# Designing a minibinder for an AMP-binding enzyme C-terminal domain

The target was an AMP-binding enzyme C-terminal domain-containing protein.

Target sequence: MTSRKKDLLIINGRNHDPQTVEWAAAEVPGLRKGNVVAFTRPGRTTEEVVIVAELRGGHAATVARQVRGHIQTKLSLPVAEVLLLVPGELPKTSSGKVRRSRTRQHYLEGTLHGGVLQAK

Starting binder sequence: DEQEEIQRKYEETSDEYYEIKDKMKEARKYFSSKEFRKKYRVYRKIYRELRKELRKLFRILIKLEQQ

Co-folded model of the target and the binder:
């Protein structure tokens, strides 16, 4: 299912479907499909991409670095931050789908649980 | 070596967590059945214990990685 038009990530004049970014990130060993969220935050001069994911396995720093590198290589999309959470900490609907807007809200408020590791 | 053992346990616990979530979801499809509602409640107890264990292991791993 493609994301609704209002959810598009618009970076440097290019449109990115957050679902495409989320699925690509989930290809990295240590993440699980359906447990990755991509959205933007305000940056100094531009909006910046943030990825939040549940860490299934692997070393957190390695996984975060691989996500940033994979998204840059596959989509030519810089990722400003990769946050890794304990399984089950992403907000989800009653049907089990991740809630992108709610996750972004918690991120901006600083209320995400499960610990954090920022990508470099 | 100790970090790798904790990492292995985290991955095993994480796999169990997602498996139990899948079992809960499947049992939920048949909630008209008393048998399946009972199964769901058992799975939910396991699910909660797995989440507690994962949170503990995650904190340890993040701390070890920062050293």
């Amino acid at each position: 299912m493609t994301s609704r038009k209002k959810d598009l990530l618009i970076i440097n004049g290019r449109n990115h479907d957050p679902q495409t970014v989320e699925w690509a990130a989930a290809e990295v060993p240590g993440l699980r499909k359906g447990n990755v969220v991509a959205f933007t935050r305000p940056g100094r001069t531009t909006e910046e991409v943030v990825i939040v994911a549940e860490l299934r396995g692997g070393h957190a720093a390695t996984v975060a670095r691989q996500v940033r590198g994979h998204i840059q290589t596959k989509l030519s999309l810089p990722v400003a931050e990769v946050l890794l959470l304990v399984p089950g900490e992403l907000p989800k609907t009653s049907s089990g789908k991740v809630r992108r807007s709610r996750t972004r809200q918690h991120y901006l408020e600083g209320t995400l649980h499960g610990g954090v590791l920022q990508a470099k | 070596d100790e970090q790798e053992e904790i990492q292995r346990k985290y991955e095993e616990t994480s796999d169990e967590y997602y498996e139990i979530k899948d079992k809960m979801k499947e049992a939920r499809k048949y909630f008209s059945s008393k048998e399946f509602r009972k199964k769901y409640r058992v799975y939910r107890k396991i699910y909660r214990e797995l989440r507690k264990e994962l949170r503990k292991l995650f904190r340890i791993l993040i701390k070890l990685e920062q050293q």

Every structure and every gain or loss in binding described here was a computed prediction, and none was checked by experiment.

## Contacts along both helices

Step 1 made the binder substitutions Y18G, R51Q and E65N, and came out behind the starting design in the prediction. On helix 1, Y18 had rested against the target's R32, R56 and P87 and hydrogen-bonded to its E54, whereas glycine only grazed R56. On helix 2, Q51 exchanged a salt bridge with target E89 for a hydrogen bond to the P87 backbone. The shorter N65 lost the glutamate's hold on target H59, A60 and A61. Any of these losses could have mattered. The starting design remained the incumbent, meaning the best design so far.

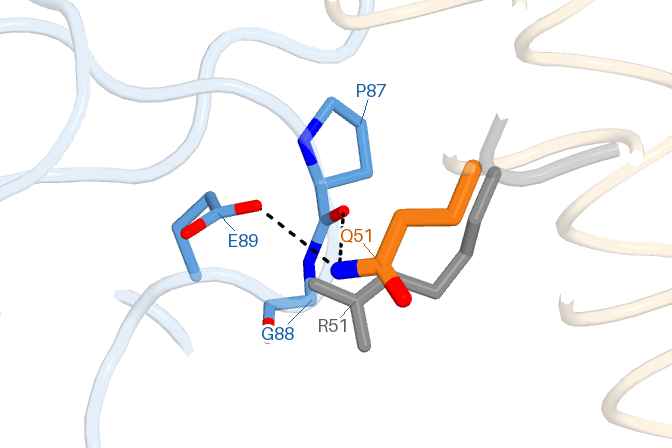
Binder substitution R51Q near target P87, G88 and E89, with the old side chain gray, the new one orange and the target's residues blue. Throughout, dashed lines are the polar contacts of just the one model drawn; the text counts only contacts that most of the models share.

In step 2, K25Y with R59A scored above the incumbent, and both were carried forward. K25, on helix 1, had made no lasting contact, but tyrosine lay against the target's S94, S95 and G96. Such small residues leave a loop's backbone accessible to a flat ring. Binder position 59 stayed off the target before and after. The tyrosine was therefore the likelier contributor, although it was not tested alone.

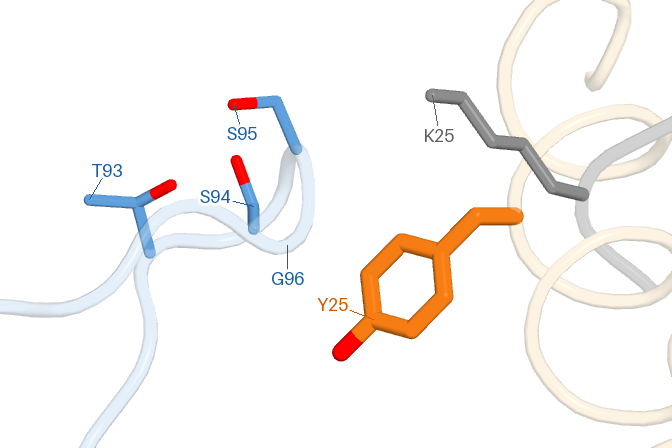
Binder substitution K25Y beside target T93, S94, S95 and G96.

## Helix 1 and the target's R56–H59 loop

Step 3 paired E5R with Q7E and came out level in the prediction, so neither was kept. Binder position 5 made no steady contact in either form. Q7 had hydrogen-bonded to the backbone of target G58, while E7 leaned on H59 and hydrogen-bonded to it instead. Binder E11 also traded its bond to G58 for a salt bridge with target R56. Contacts had been rearranged without a net gain.

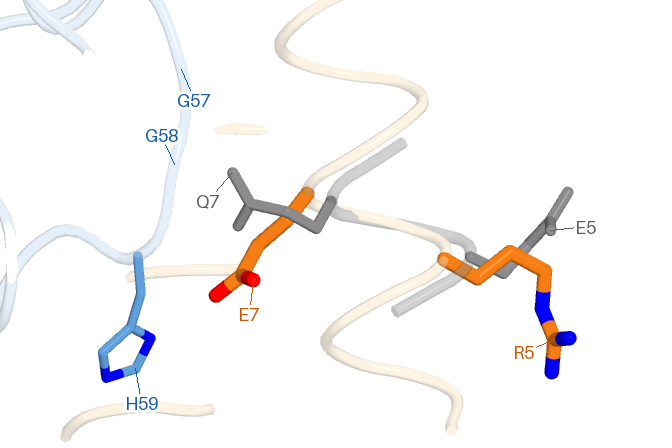
Binder substitutions Q7E and E5R, with target G57, G58 and H59.

Q3E, E4L and D15Q, combined in step 4, were predicted to be very harmful. The variant could not be placed reliably on the target, so only the old contacts offered clues. Binder Q3 had just brushed target H59 and E4 had no stable partner, but D15 had formed a salt bridge with target R56. Losing that charge pair was a plausible cause, since glutamine is neutral.

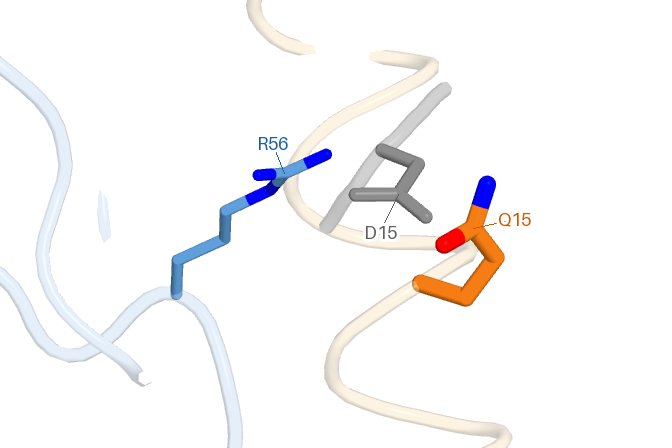
Binder substitution D15Q and target R56, with the variant laid onto the earlier design's pose.

## The surface around the target's P87

Step 5 introduced D15G and L54F and scored far below the incumbent, with no trustworthy binding arrangement. Glycine removed the binder's acidic side chain facing target R56, and it also tends to destabilize helices. On helix 2, L54 had sat against target P87, where a phenyl ring may have been too bulky. The two effects could not be separated.

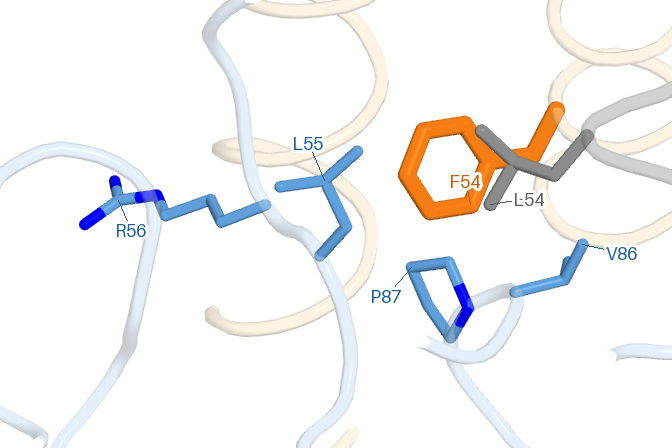
Binder substitution L54F among target L55, R56, V86 and P87.

With Y18F and L54H, step 6 fell far behind in the prediction, and the binder's position was again uncertain. Phenylalanine retained the ring of binder Y18 but lacked the hydroxyl for bonding to target E54. Histidine put a polar ring where leucine had made a hydrophobic contact with target P87. Either change might have disturbed this patch.

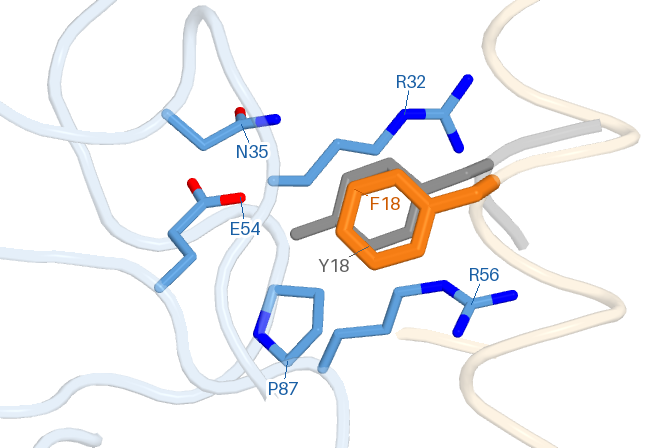
Binder substitution Y18F with target R32, N35, E54, R56 and P87.

Step 7 tried Y17E and R55F, a pair predicted to be strongly harmful. The binder's Y17 had covered target P87 and G88, but E17 formed a salt bridge with target R56 instead. Neighboring binder Y18 lost its contacts with E54, R56 and P87. On helix 2, F55 touched target V86 and E89 but could not replace arginine's charge pairing with E89. The new salt bridge was apparently poor compensation for uncovering the proline and losing these polar contacts.

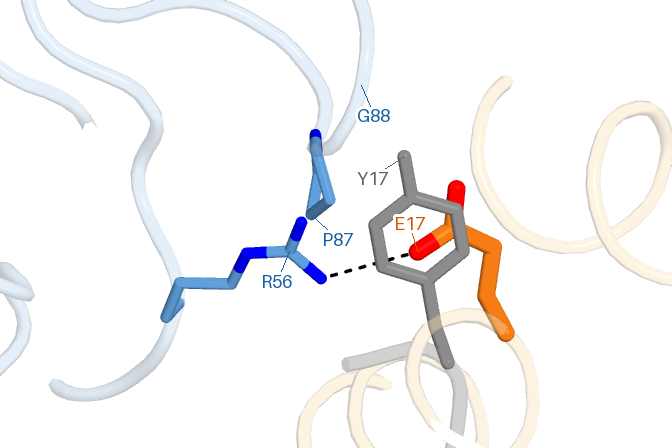
Binder substitution Y17E near target R56, P87 and G88.

The substitutions of step 8, E11D and Y17H, were predicted to be harmless but brought no gain, and were dropped. Though shorter, binder D11 preserved the contact with target G57 and the hydrogen bond to the G58 backbone. H17 let go of target G88 but still lay against P87. Compared with the previous step, this suggested that a ring over the proline was the useful feature at position 17.

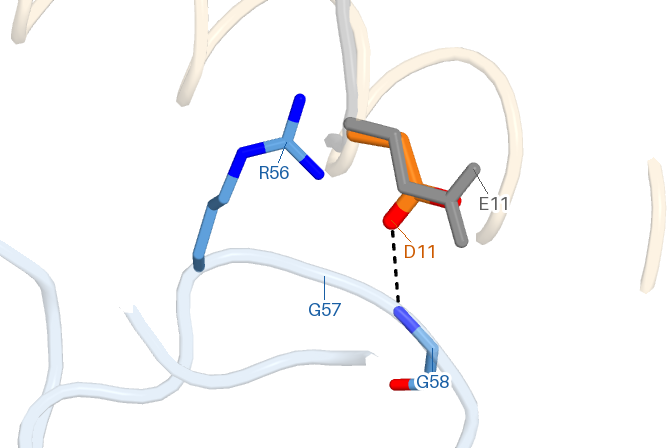
Binder substitution E11D beside target R56, G57 and G58.

## The target's L55 and V86–E89 stretch

Step 9 changed helix 2 with R51H, R55D and F58Y, and scored far below the incumbent. No dependable complex emerged. Both binder arginines had formed salt bridges with target E89, so the variant removed that attraction and put a like charge nearby. Binder F58 had nestled among target L55, L85, V86 and G115, a largely nonpolar setting that may not have welcomed a hydroxyl.

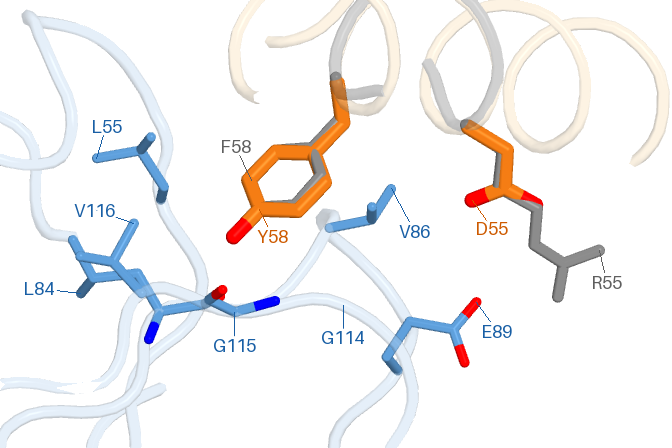
Binder substitutions F58Y and R55D, laid onto the earlier design's pose, with target L55, V86, E89 and nearby residues.

In step 10, Y17F, I20V and L61M came out ahead in the prediction, and all three joined the incumbent. Binder F17 still covered target P87 and G88, although tyrosine's hydrogen bond to the G88 backbone was gone. Position 20 stayed clear of the target. M61, on helix 2, lightly touched target L55 and G58, where leucine had made no steady contact. Binder Q3 also gained a hydrogen bond to target H59. These small shifts did not clearly explain the gain, but the hydroxyl at position 17 appeared dispensable.

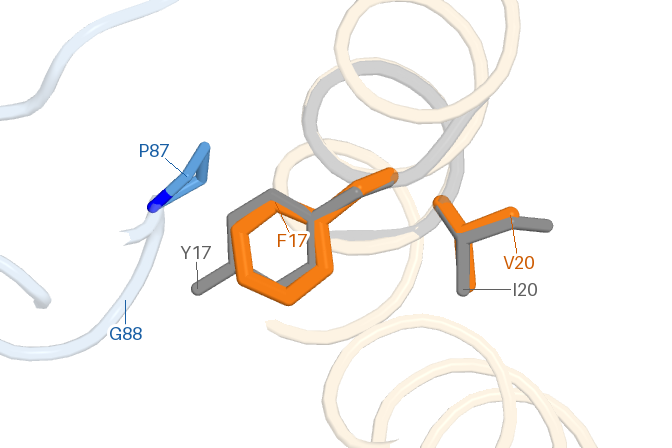
Binder substitutions Y17F and I20V, with target P87 and G88.

## The target's L55–A61 segment and its neighbors

Y10T and E65M made up step 11 and were predicted to be very harmful. Binder Y10 had stretched along target L55, R56 and G57 and hydrogen-bonded to the L55 backbone, while the much smaller threonine scarcely reached R56. M65 still touched target H59, but its nonpolar side chain could not reproduce glutamate's bonds to the A60 and A61 backbone. Both helices thus lost attachments to one loop, which probably accounted for the size of the drop.

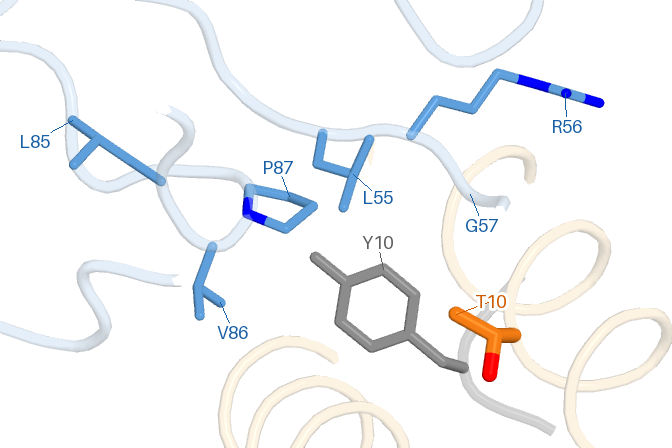
Binder substitution Y10T with target L55, R56, G57, L85, V86 and P87.

Step 12, Q7R with Y18L, scored below the incumbent. Binder R7 lay more fully against target G58 and H59 than glutamine had, though the bond from binder Q3 to H59 disappeared. L18 kept the contact with target R32 but lost P87 and the hydrogen bond to E54. Glycine, phenylalanine and leucine at position 18 had now all appeared in losing variants. This hinted that tyrosine's ring and hydroxyl both mattered, although each replacement had come with other substitutions.

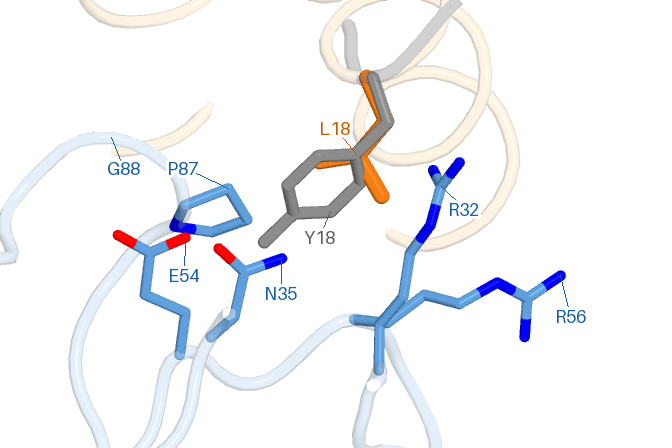
Binder substitution Y18L among target R32, N35, E54, R56, P87 and G88.

For step 13, L54V and E65Q scored about the same as the incumbent and were not retained. Binder V54 still met target P87, so a smaller aliphatic side chain seemed adequate there. Q65 stayed against target H59 and hydrogen-bonded to the backbone of G58 and A60. Glutamine has the length of glutamate and a polar tip, whereas asparagine is shorter and methionine nonpolar. Reach and hydrogen bonding may therefore have counted for more than charge.

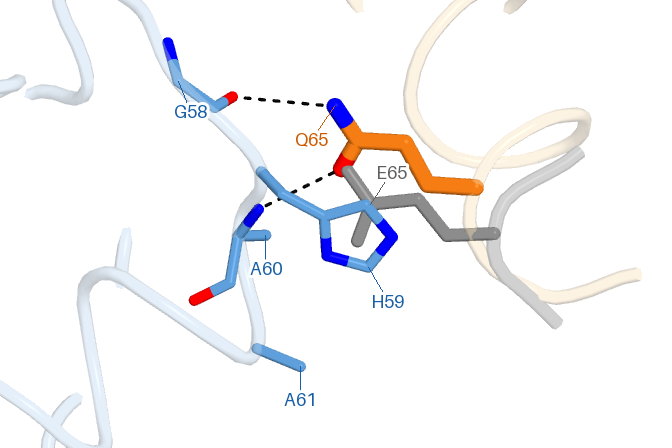
Binder substitution E65Q beside target G58, H59, A60 and A61.

## The nonpolar face of helix 2 and nearby positions

Step 14 brought in F17W, L54Y and I62W, and came out far behind in the prediction, without a credible placement on the target. Binder F17 and L54 had both rested on target P87, and I62 had touched target V116. Enlarging all three probably crowded the interface. Every ring tried at binder position 54 had now been part of a large loss, while valine had been tolerated.

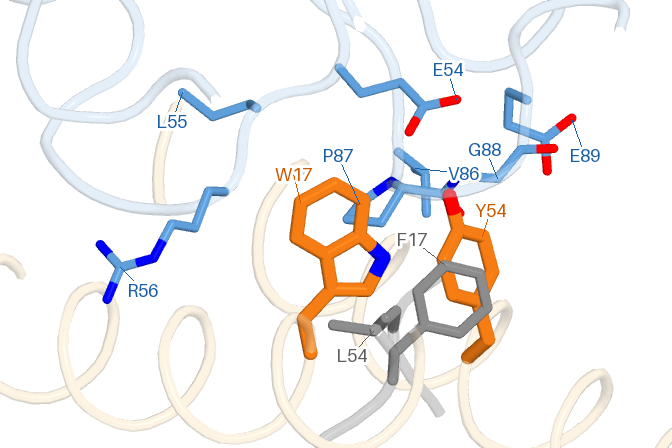
Binder substitutions F17W and L54Y, laid onto the earlier design's pose, near target L55, R56, V86, P87 and G88.

The prediction put step 15, E11Y with F58K, far behind the incumbent, and left its binding arrangement unresolved. Binder E11 had been lying along target R56 and G57 and forming a salt bridge with R56, which tyrosine could not do. Binder F58 had contacted target L55, V86 and V116. Burying a charged lysine among such hydrophobic side chains would be expected to be costly.

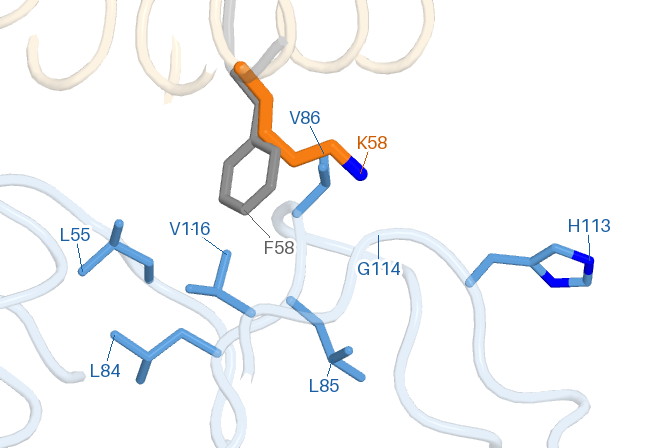
Binder substitution F58K, laid onto the earlier design's pose, with target L55, L84, L85, V86, H113, G114 and V116.

## The target's H59 and E89 sites

Step 16 combined Q7E with F31P and was predicted to be helpful, so both entered the incumbent. Binder Q7 had by then been only skimming target G58 and H59, whereas E7 settled against H59 and hydrogen-bonded to it. A carboxylate is a good partner for a histidine NH. Position 31, in the loop between the binder's helices, had no lasting target contact, though proline might have stiffened that loop. Because Q7E had brought no gain alongside E5R on an earlier incumbent, it could not take the credit alone.

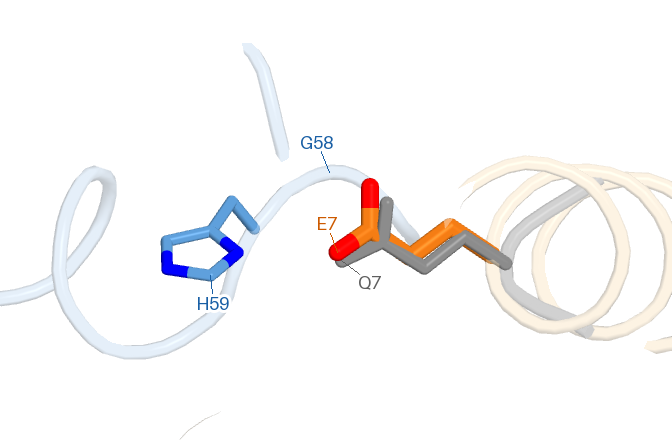
Binder substitution Q7E next to target G58 and H59.

K23R and R55H, in step 17, came out even in the prediction and were set aside. Binder position 23, on helix 1, remained out of contact. H55 preserved arginine's contact with target V86 and replaced the salt bridge to E89 with a hydrogen bond. With binder R51 still present, a hydrogen-bonding partner for E89 seemed sufficient at position 55.

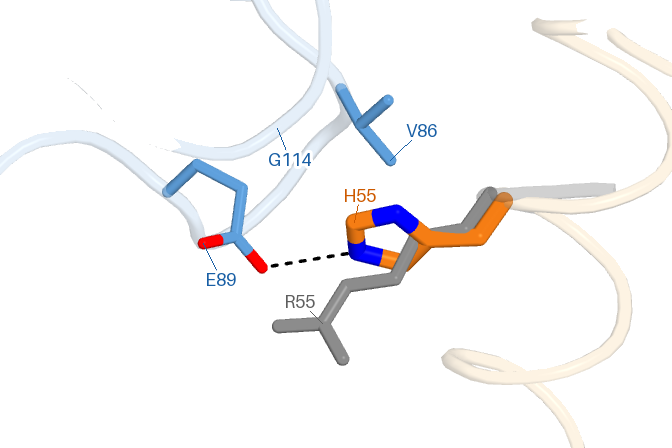
Binder substitution R55H with target V86, E89 and G114.

Step 18 tested R55M and F58L, which scored far below the incumbent. Binder M55 still touched target V86 but offered nothing to E89. L58 contacted target V86 and V116, yet lost phenylalanine's contacts with L55, L85 and G115. Farther along helix 2, binder E65 lost its bonds to the backbone of target A60 and A61. Hydrophobic character alone seemed insufficient at these positions, and the helix may have sat differently as a result.

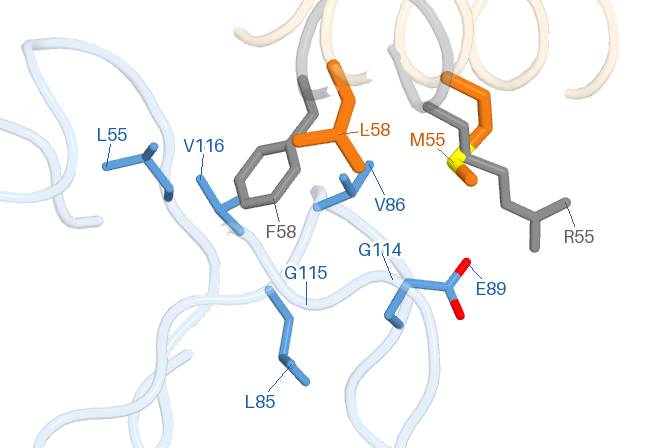
Binder substitutions F58L and R55M near target L55, L85, V86, E89, G114, G115 and V116.

In step 19, K39E with R55H was predicted to be harmless, with no advantage, and the incumbent stood. Binder position 39, on helix 2, had no steady target contact with either charge. H55 again lay against target V86 and E89 and hydrogen-bonded to E89, supporting histidine as a workable alternative to arginine.

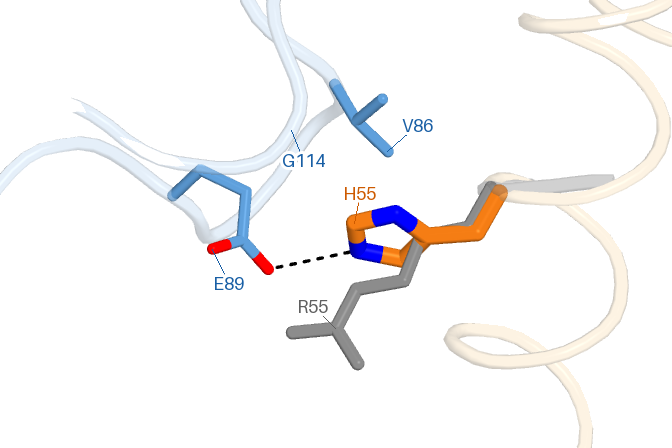
Binder substitution R55H beside target V86, E89 and G114.

## What the target wants from a binder

The best design was the incumbent from step 16, carrying Q7E, Y17F, I20V, K25Y, F31P, R59A and L61M. It scored far above the starting design, and its interface was modelled with confidence.

Final binder sequence: DEQEEIERKYEETSDEFYEVKDKMYEARKYPSSKEFRKKYRVYRKIYRELRKELRKLFAIMIKLEQQ

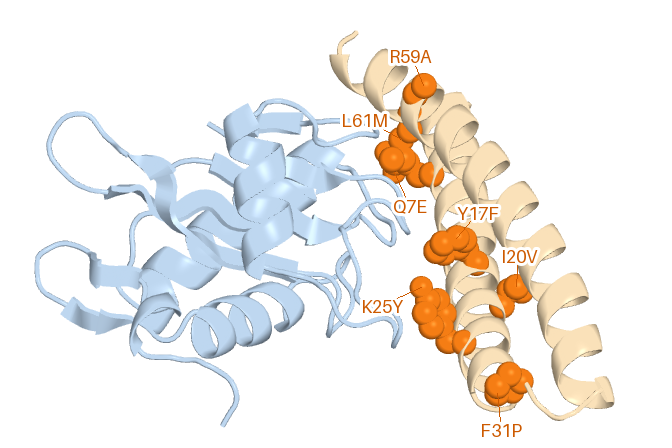
The whole final complex, with the target pale blue, the binder pale orange and the side chains that differ from the start shown as orange spheres.

Substitutions were always tested in groups, so preferences at single positions remained inferences. On helix 1, the predictions favored aromatic side chains laid over the target's loops. Binder Y10 ran along target L55–G57, F17 covered P87 and G88, and Y25 met S95 and G96. Y18 lay against R32 and P87 while bonding to E54. They also favored acids at binder positions 11 and 15, beside target R56. In the final model, binder D22 paired with target R32, and Q3 and E7 bonded to H59.

On helix 2, the predictions favored a modest aliphatic residue at position 54 against target P87, and phenylalanine at 58 against L55 and V86. Target E89 was best served by arginine at binder position 51 and arginine or histidine at 55. Position 65 suited glutamate or glutamine, both able to reach the target's backbone around A60.

The predictions argued against shrinking binder Y10, replacing Y18 or F58, and removing the charge of D15. They likewise disfavored a ring at position 54, glutamate or tryptophan at 17, an acidic or nonpolar residue at 55, and a shorter or nonpolar one at 65.